# Fitting a minibinder to a DUF4871 protein

How can a small helical protein cover greasy side chains while satisfying the charged and polar groups beside them? That is the problem posed by this site on a DUF4871 domain-containing protein from Bacillales, where strands and loops form a chemically mixed surface.

Target sequence: MKFWLPLFGVLLLLAACADDKKEAWQESEFFESGSFRMLGIKDKVGFIYDREILPFTANQPNKYMWHFWGDEDVLKGDIKVTAAFEEEPEQKIEILYDKIGFLSAHNGADYHIPSIMELPQVGMWKLEVYLDDKIFDTIYVEVM

Starting binder, 63 residues in three helices: QLLSIKEFLEENREEIREYFFSDDDDADSIIKKIREFRDTLSEEERKEFREELREFREELRKR

The structures, and every judgment of whether a swap helps, harms or preserves binding, come from computation rather than measurement. Each variant is compared with its parent, the best design so far.

## The binder's loop and flanking helices

Problem: Binder D28, in helix 2, lies against target F36 and hydrogen-bonds to H106 and N107. Binder E58, in helix 3, hydrogen-bonds to target Q60. What do D28E and E58K do together?

Solution: Predicted affinity holds about level, and the parent stays. The longer E28 adds target I48 and M65 to its contacts, while K58 has no steady partner. A gain may offset a loss, or neither may matter much.

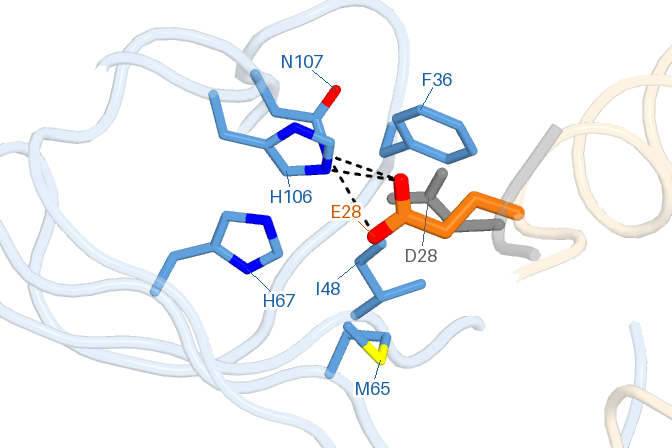
D28E near target F36, I48, M65, H106 and N107, with the old side chain gray, the new one orange and target residues blue. In every panel, a dashed line is a polar contact in that particular model; a bond that most other predictions lack is treated as absent in the text.

Problem: Binder A27, in the loop, only grazes target K63. What follows from A27G?

Solution: The variant is predicted to bind about as well and is not kept. Glycine makes no lasting contact, suggesting that the methyl group contributes little.

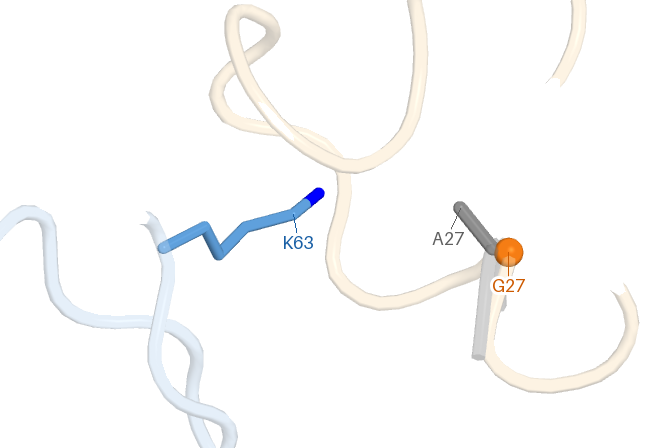
A27G beside target K63.

Problem: Binder loop residue D24 has a backbone hydrogen bond with target K63, and binder R50, in helix 3, forms a salt bridge with target E52. What about D24E with R50K?

Solution: Predicted binding is essentially unchanged, so the parent remains. E24 preserves the backbone bond, while K50 merely brushes target R51 and E52. That salt bridge seems dispensable here.

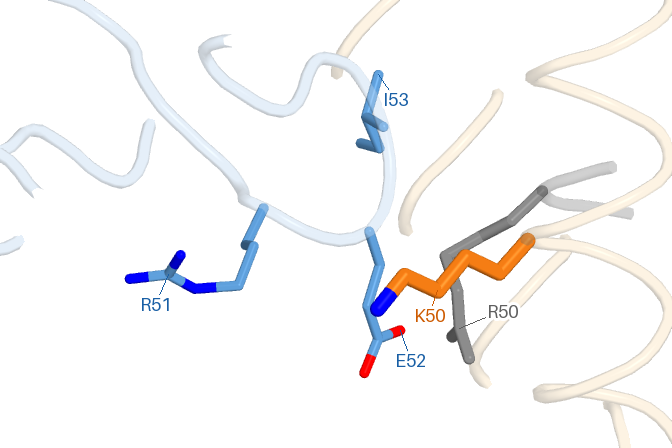
R50K beside target R51, E52 and I53.

## Around target I53, L54 and K63

Problem: Binder Y19, in helix 1, rests on target K63 and makes a backbone hydrogen bond to it. What does removing the hydroxyl with Y19F do?

Solution: Predicted affinity rises, making this the parent. F19 retains those contacts and adds target L54 and M65, while binder I31 trades target F36 for I53 and L54. A purely nonpolar ring probably suits these greasy neighbors better.

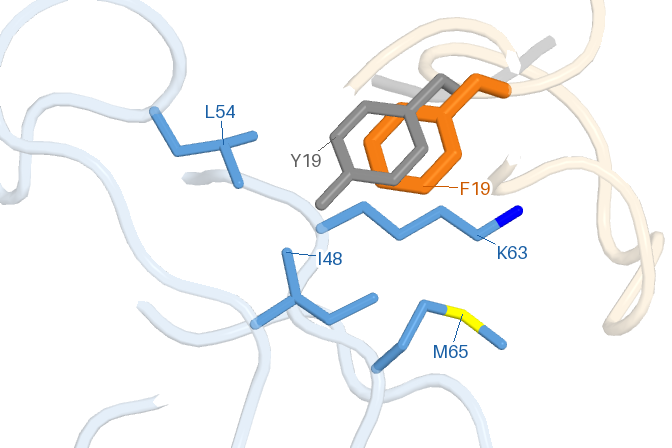
Y19F among target I48, L54, K63 and M65.

Problem: Binder I34, in helix 2, leans on target I53. How does I34E fare?

Solution: It is predicted to bind far worse and is dropped. No reliable bound structure emerges, plausibly because a carboxylate must shed water to lie against isoleucine.

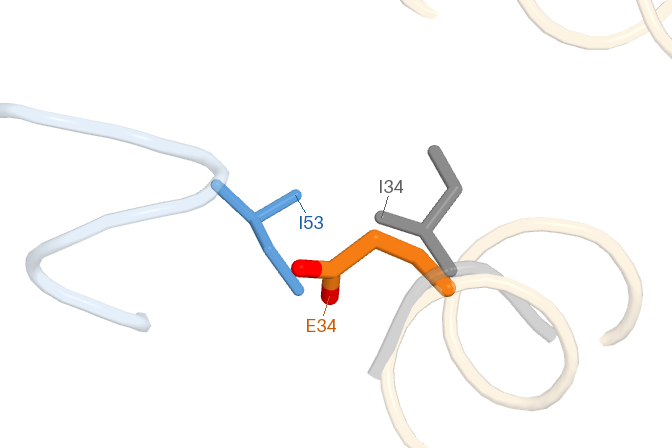
I34E by target I53, with the variant laid onto the parent's pose.

Problem: Binder F19 touches target L54, K63 and M65, and binder K32, in helix 2, touches target S35 and F36. What happens with F19E and K32H?

Solution: Predicted affinity falls sharply, and the parent stands. The binder cannot be placed with confidence. Exchanging a well-packed ring for a charge is a likely cause, though K32H may contribute.

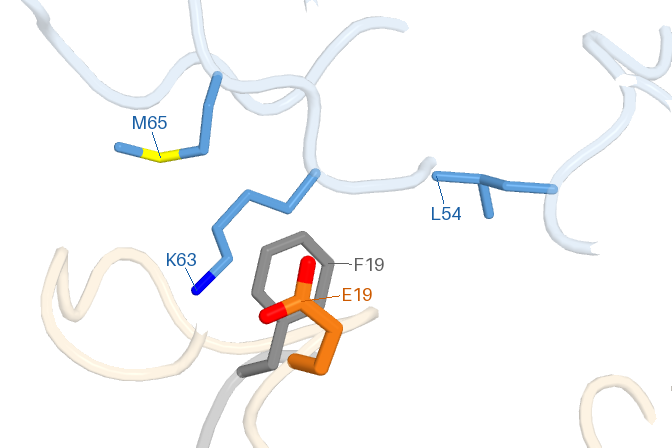
F19E beside target L54, K63 and M65.

## Around target F36, H106 and P114

Problem: Binder D28 now contacts target F36 and I48 and hydrogen-bonds to H106 and N107. Binder R57, in helix 3, hydrogen-bonds to target N62. What do D28L and R57M bring?

Solution: The pair is predicted to bind worse and is set aside. L28 still meets target F36 and I48, and M57 finds target L54, but both lose their hydrogen bonds. Nonpolar contact apparently fails to compensate, though the swaps' effects cannot be separated.

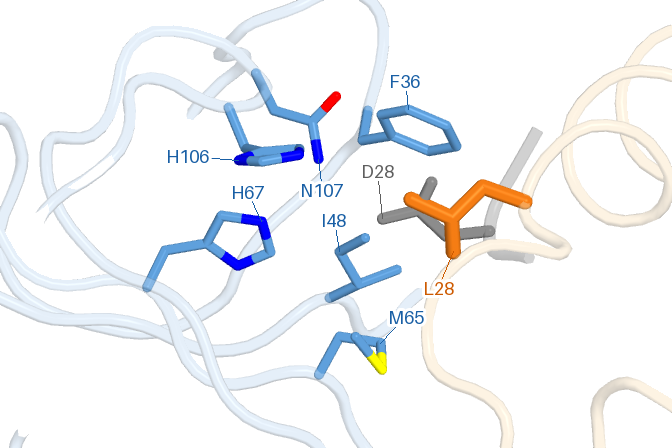
D28L near target F36, I48, H106 and N107.

Problem: What if D28K reverses the charge facing target H106 and N107?

Solution: Predicted affinity falls steeply, so aspartate stays. The model finds no convincing placement. Lysine cannot accept hydrogen bonds as a carboxylate does, and may also be too long.

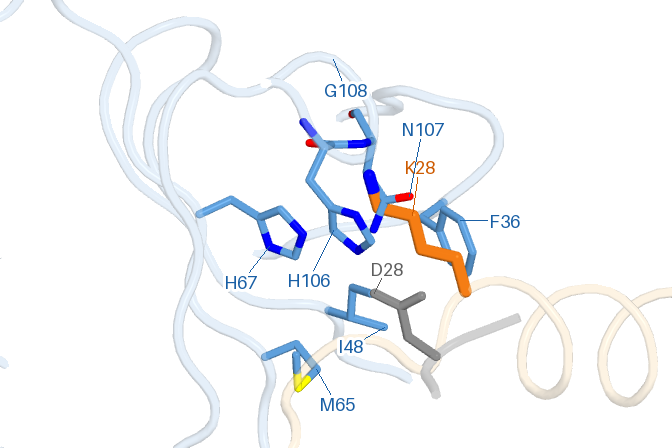
D28K near target F36, H106, N107 and G108.

Problem: Binder D25, in the loop, sits against target H112 and P114, with a backbone hydrogen bond to H112. What does D25L do?

Solution: Modelled binding weakens, and the swap is discarded. L25 keeps only target P114, and binder F19 loses target M65 and its bond to K63. Aspartate may help shape the loop and position its neighbors.

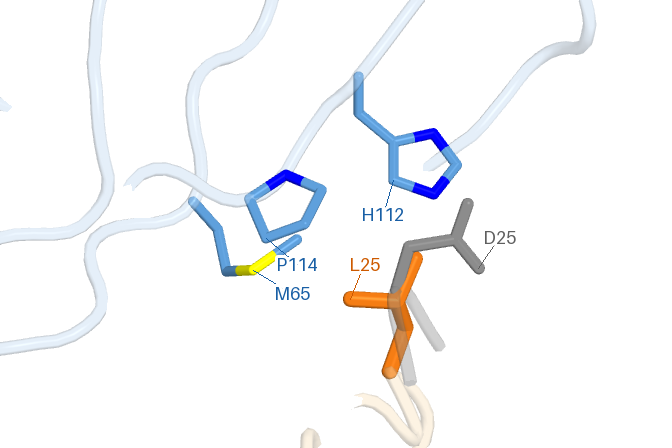
D25L beside target M65, H112 and P114.

Problem: How does D25P fare at that same contact with target H112 and P114?

Solution: This variant is predicted to bind far worse, leaving the parent in place. Its bound arrangement is uncertain. Proline restricts the backbone and lacks an amide hydrogen, either of which could disrupt the loop.

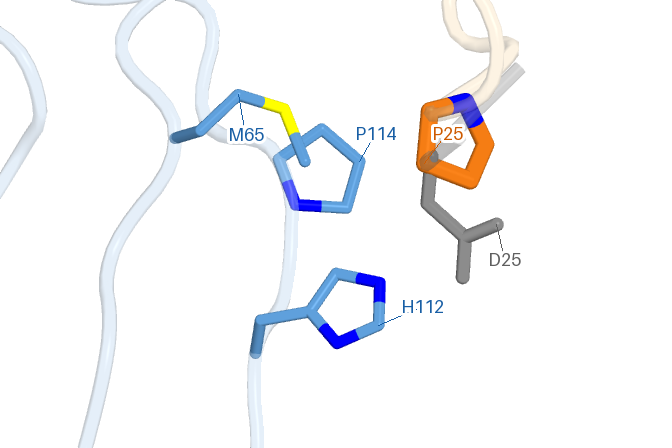
D25P beside target M65, H112 and P114.

## The target loop from D50 to P55

Problem: Binder R38, in helix 2, forms salt bridges with target D50 and E52 and lies against E52. What comes of R38K?

Solution: The variant is predicted to bind better and becomes the parent. K38 keeps both bridges and settles against target D50 and I53, while binder I31 gains target F36 and I48. Better seating of helix 2 may outweigh the contacts lost at binder F19 and D25.

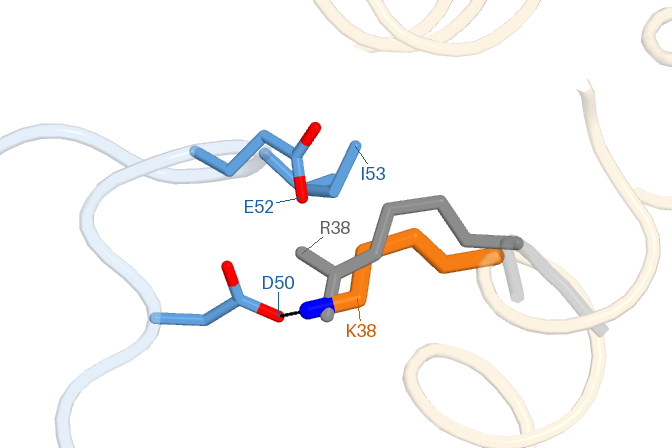
R38K beside target D50, E52 and I53.

Problem: Binder R50 now hydrogen-bonds to the backbone of target E52 and touches I53 and P55. What does R50H do?

Solution: Predicted affinity falls a long way, so arginine stays. There is no trustworthy complex to inspect. Since lysine is tolerated in an earlier background, this position may need reach or positive charge, both largely missing from histidine.

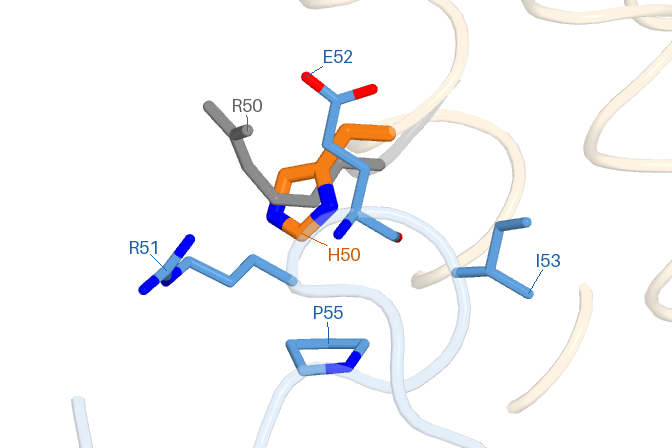
R50H near target R51, E52, I53 and P55.

Problem: Binder D28 touches target F36 and bonds to H106 and N107, while binder K38 bridges to target D50 and E52 and touches I53. What about D28E with K38L?

Solution: Predicted affinity rises, and both swaps enter the parent. E28 keeps its contacts and adds packing against target I48 and H106. L38 gives up the salt bridges but retains target I53, and binder F19 regains target M65. Position 38 evidently can do without charge, but neither swap earns sole credit, especially as D28E with E58K makes little difference.

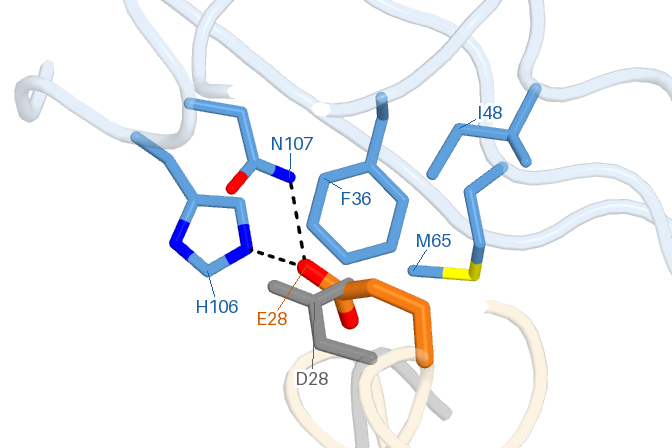
D28E among target F36, I48, M65, H106 and N107.

## The target strand from N62 to M65 and its neighbors

Problem: Binder loop residue D26 skims target M65 and H106, and binder R57 hydrogen-bonds to target N62. What follows from D26F and R57L?

Solution: The pair is predicted to bind far worse and is not adopted. The binder shifts, with F26 just reaching target K63, L57 meeting target L54, and binder F19 leaving target L54 and M65. The lost N62 bond, the bulky new ring or both could be responsible.

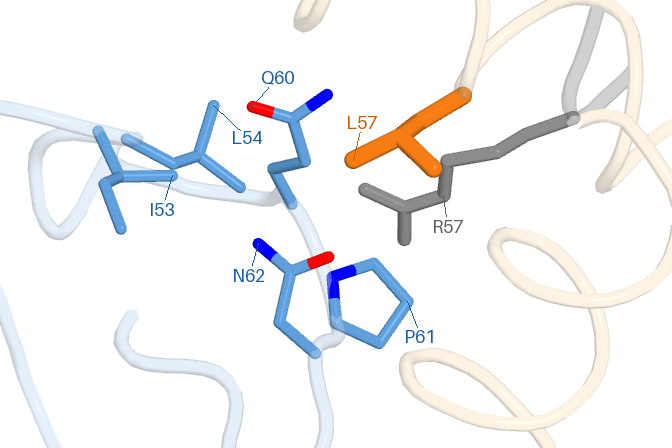
R57L near target L54, Q60, P61 and N62.

Problem: Binder F19 spans target L54, K63 and M65. How does F19I compare?

Solution: Predicted affinity falls, and phenylalanine stays. I19 touches target L54 and bonds backbone to backbone with K63, but misses M65, and the binder's loop contacts rearrange. A branched side chain probably covers this patch less well than a flat ring.

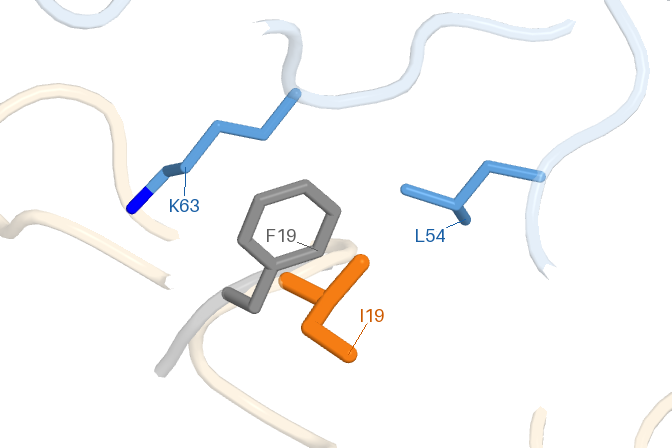
F19I by target L54 and K63, with the parent laid onto the new pose.

Problem: Binder D25 again has its backbone bond to target H112 and rests on H112 and P114. What does D25P do in this parent?

Solution: Predicted binding is far worse, and the swap is rejected. Again no dependable placement appears, suggesting a backbone problem that the intervening swaps do not relieve.

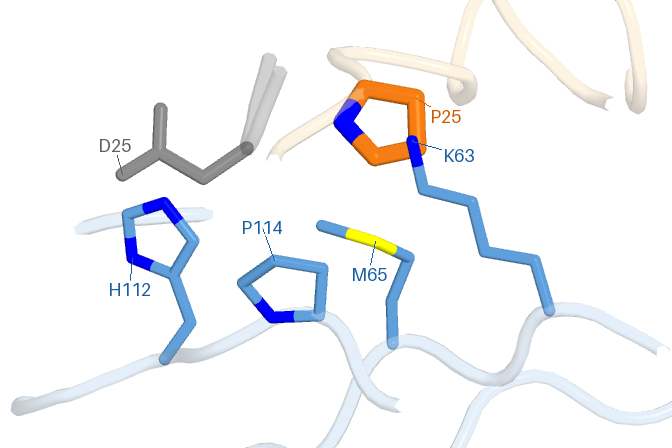
D25P near target K63, H112 and P114, with the variant laid onto the parent's pose.

Problem: Binder E28 lies against target F36, I48 and H106 and hydrogen-bonds to H106 and N107. What results from E28T?

Solution: Predicted affinity falls heavily, so glutamate remains. T28 keeps only target F36. Threonine is polar, but is probably too short to make those hydrogen bonds.

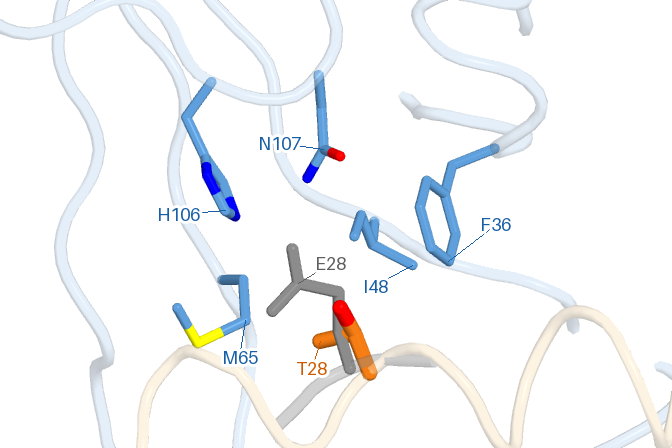
E28T near target F36, I48, H106 and N107.

## The whole interface

The best design carries Y19F, D28E and R38L, the last by way of lysine, and is predicted to bind far better than the start.

Final sequence: QLLSIKEFLEENREEIREFFFSDDDDAESIIKKIREFLDTLSEEERKEFREELREFREELRKR

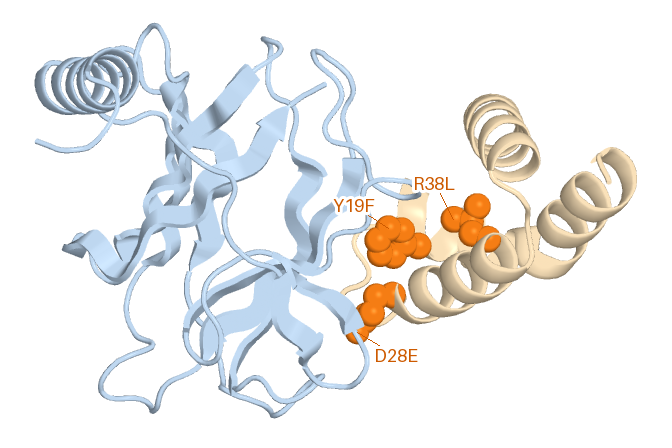
The final complex, with the target pale blue, the binder pale orange and side chains that differ from the start as orange spheres.

What does this target want? The predictions favor a nonpolar center, with phenylalanine at binder position 19 over target L54, K63 and M65, and binder I31 and I34 against target I53. Leucine at binder position 38 can join them, at least alongside E28.

Around that center, they favor a carboxylate at binder position 28 for target H106 and N107, aspartate at 25 beside target H112 and P114, and a long, positive side chain at 50 near target E52. Binder R57's bond to target N62 looks worth keeping, although no variant changes it alone.

The predictions argue against a negative charge at binder position 34 and probably 19, isoleucine at 19, proline or leucine at 25, histidine at 50, and giving up the carboxylate at 28.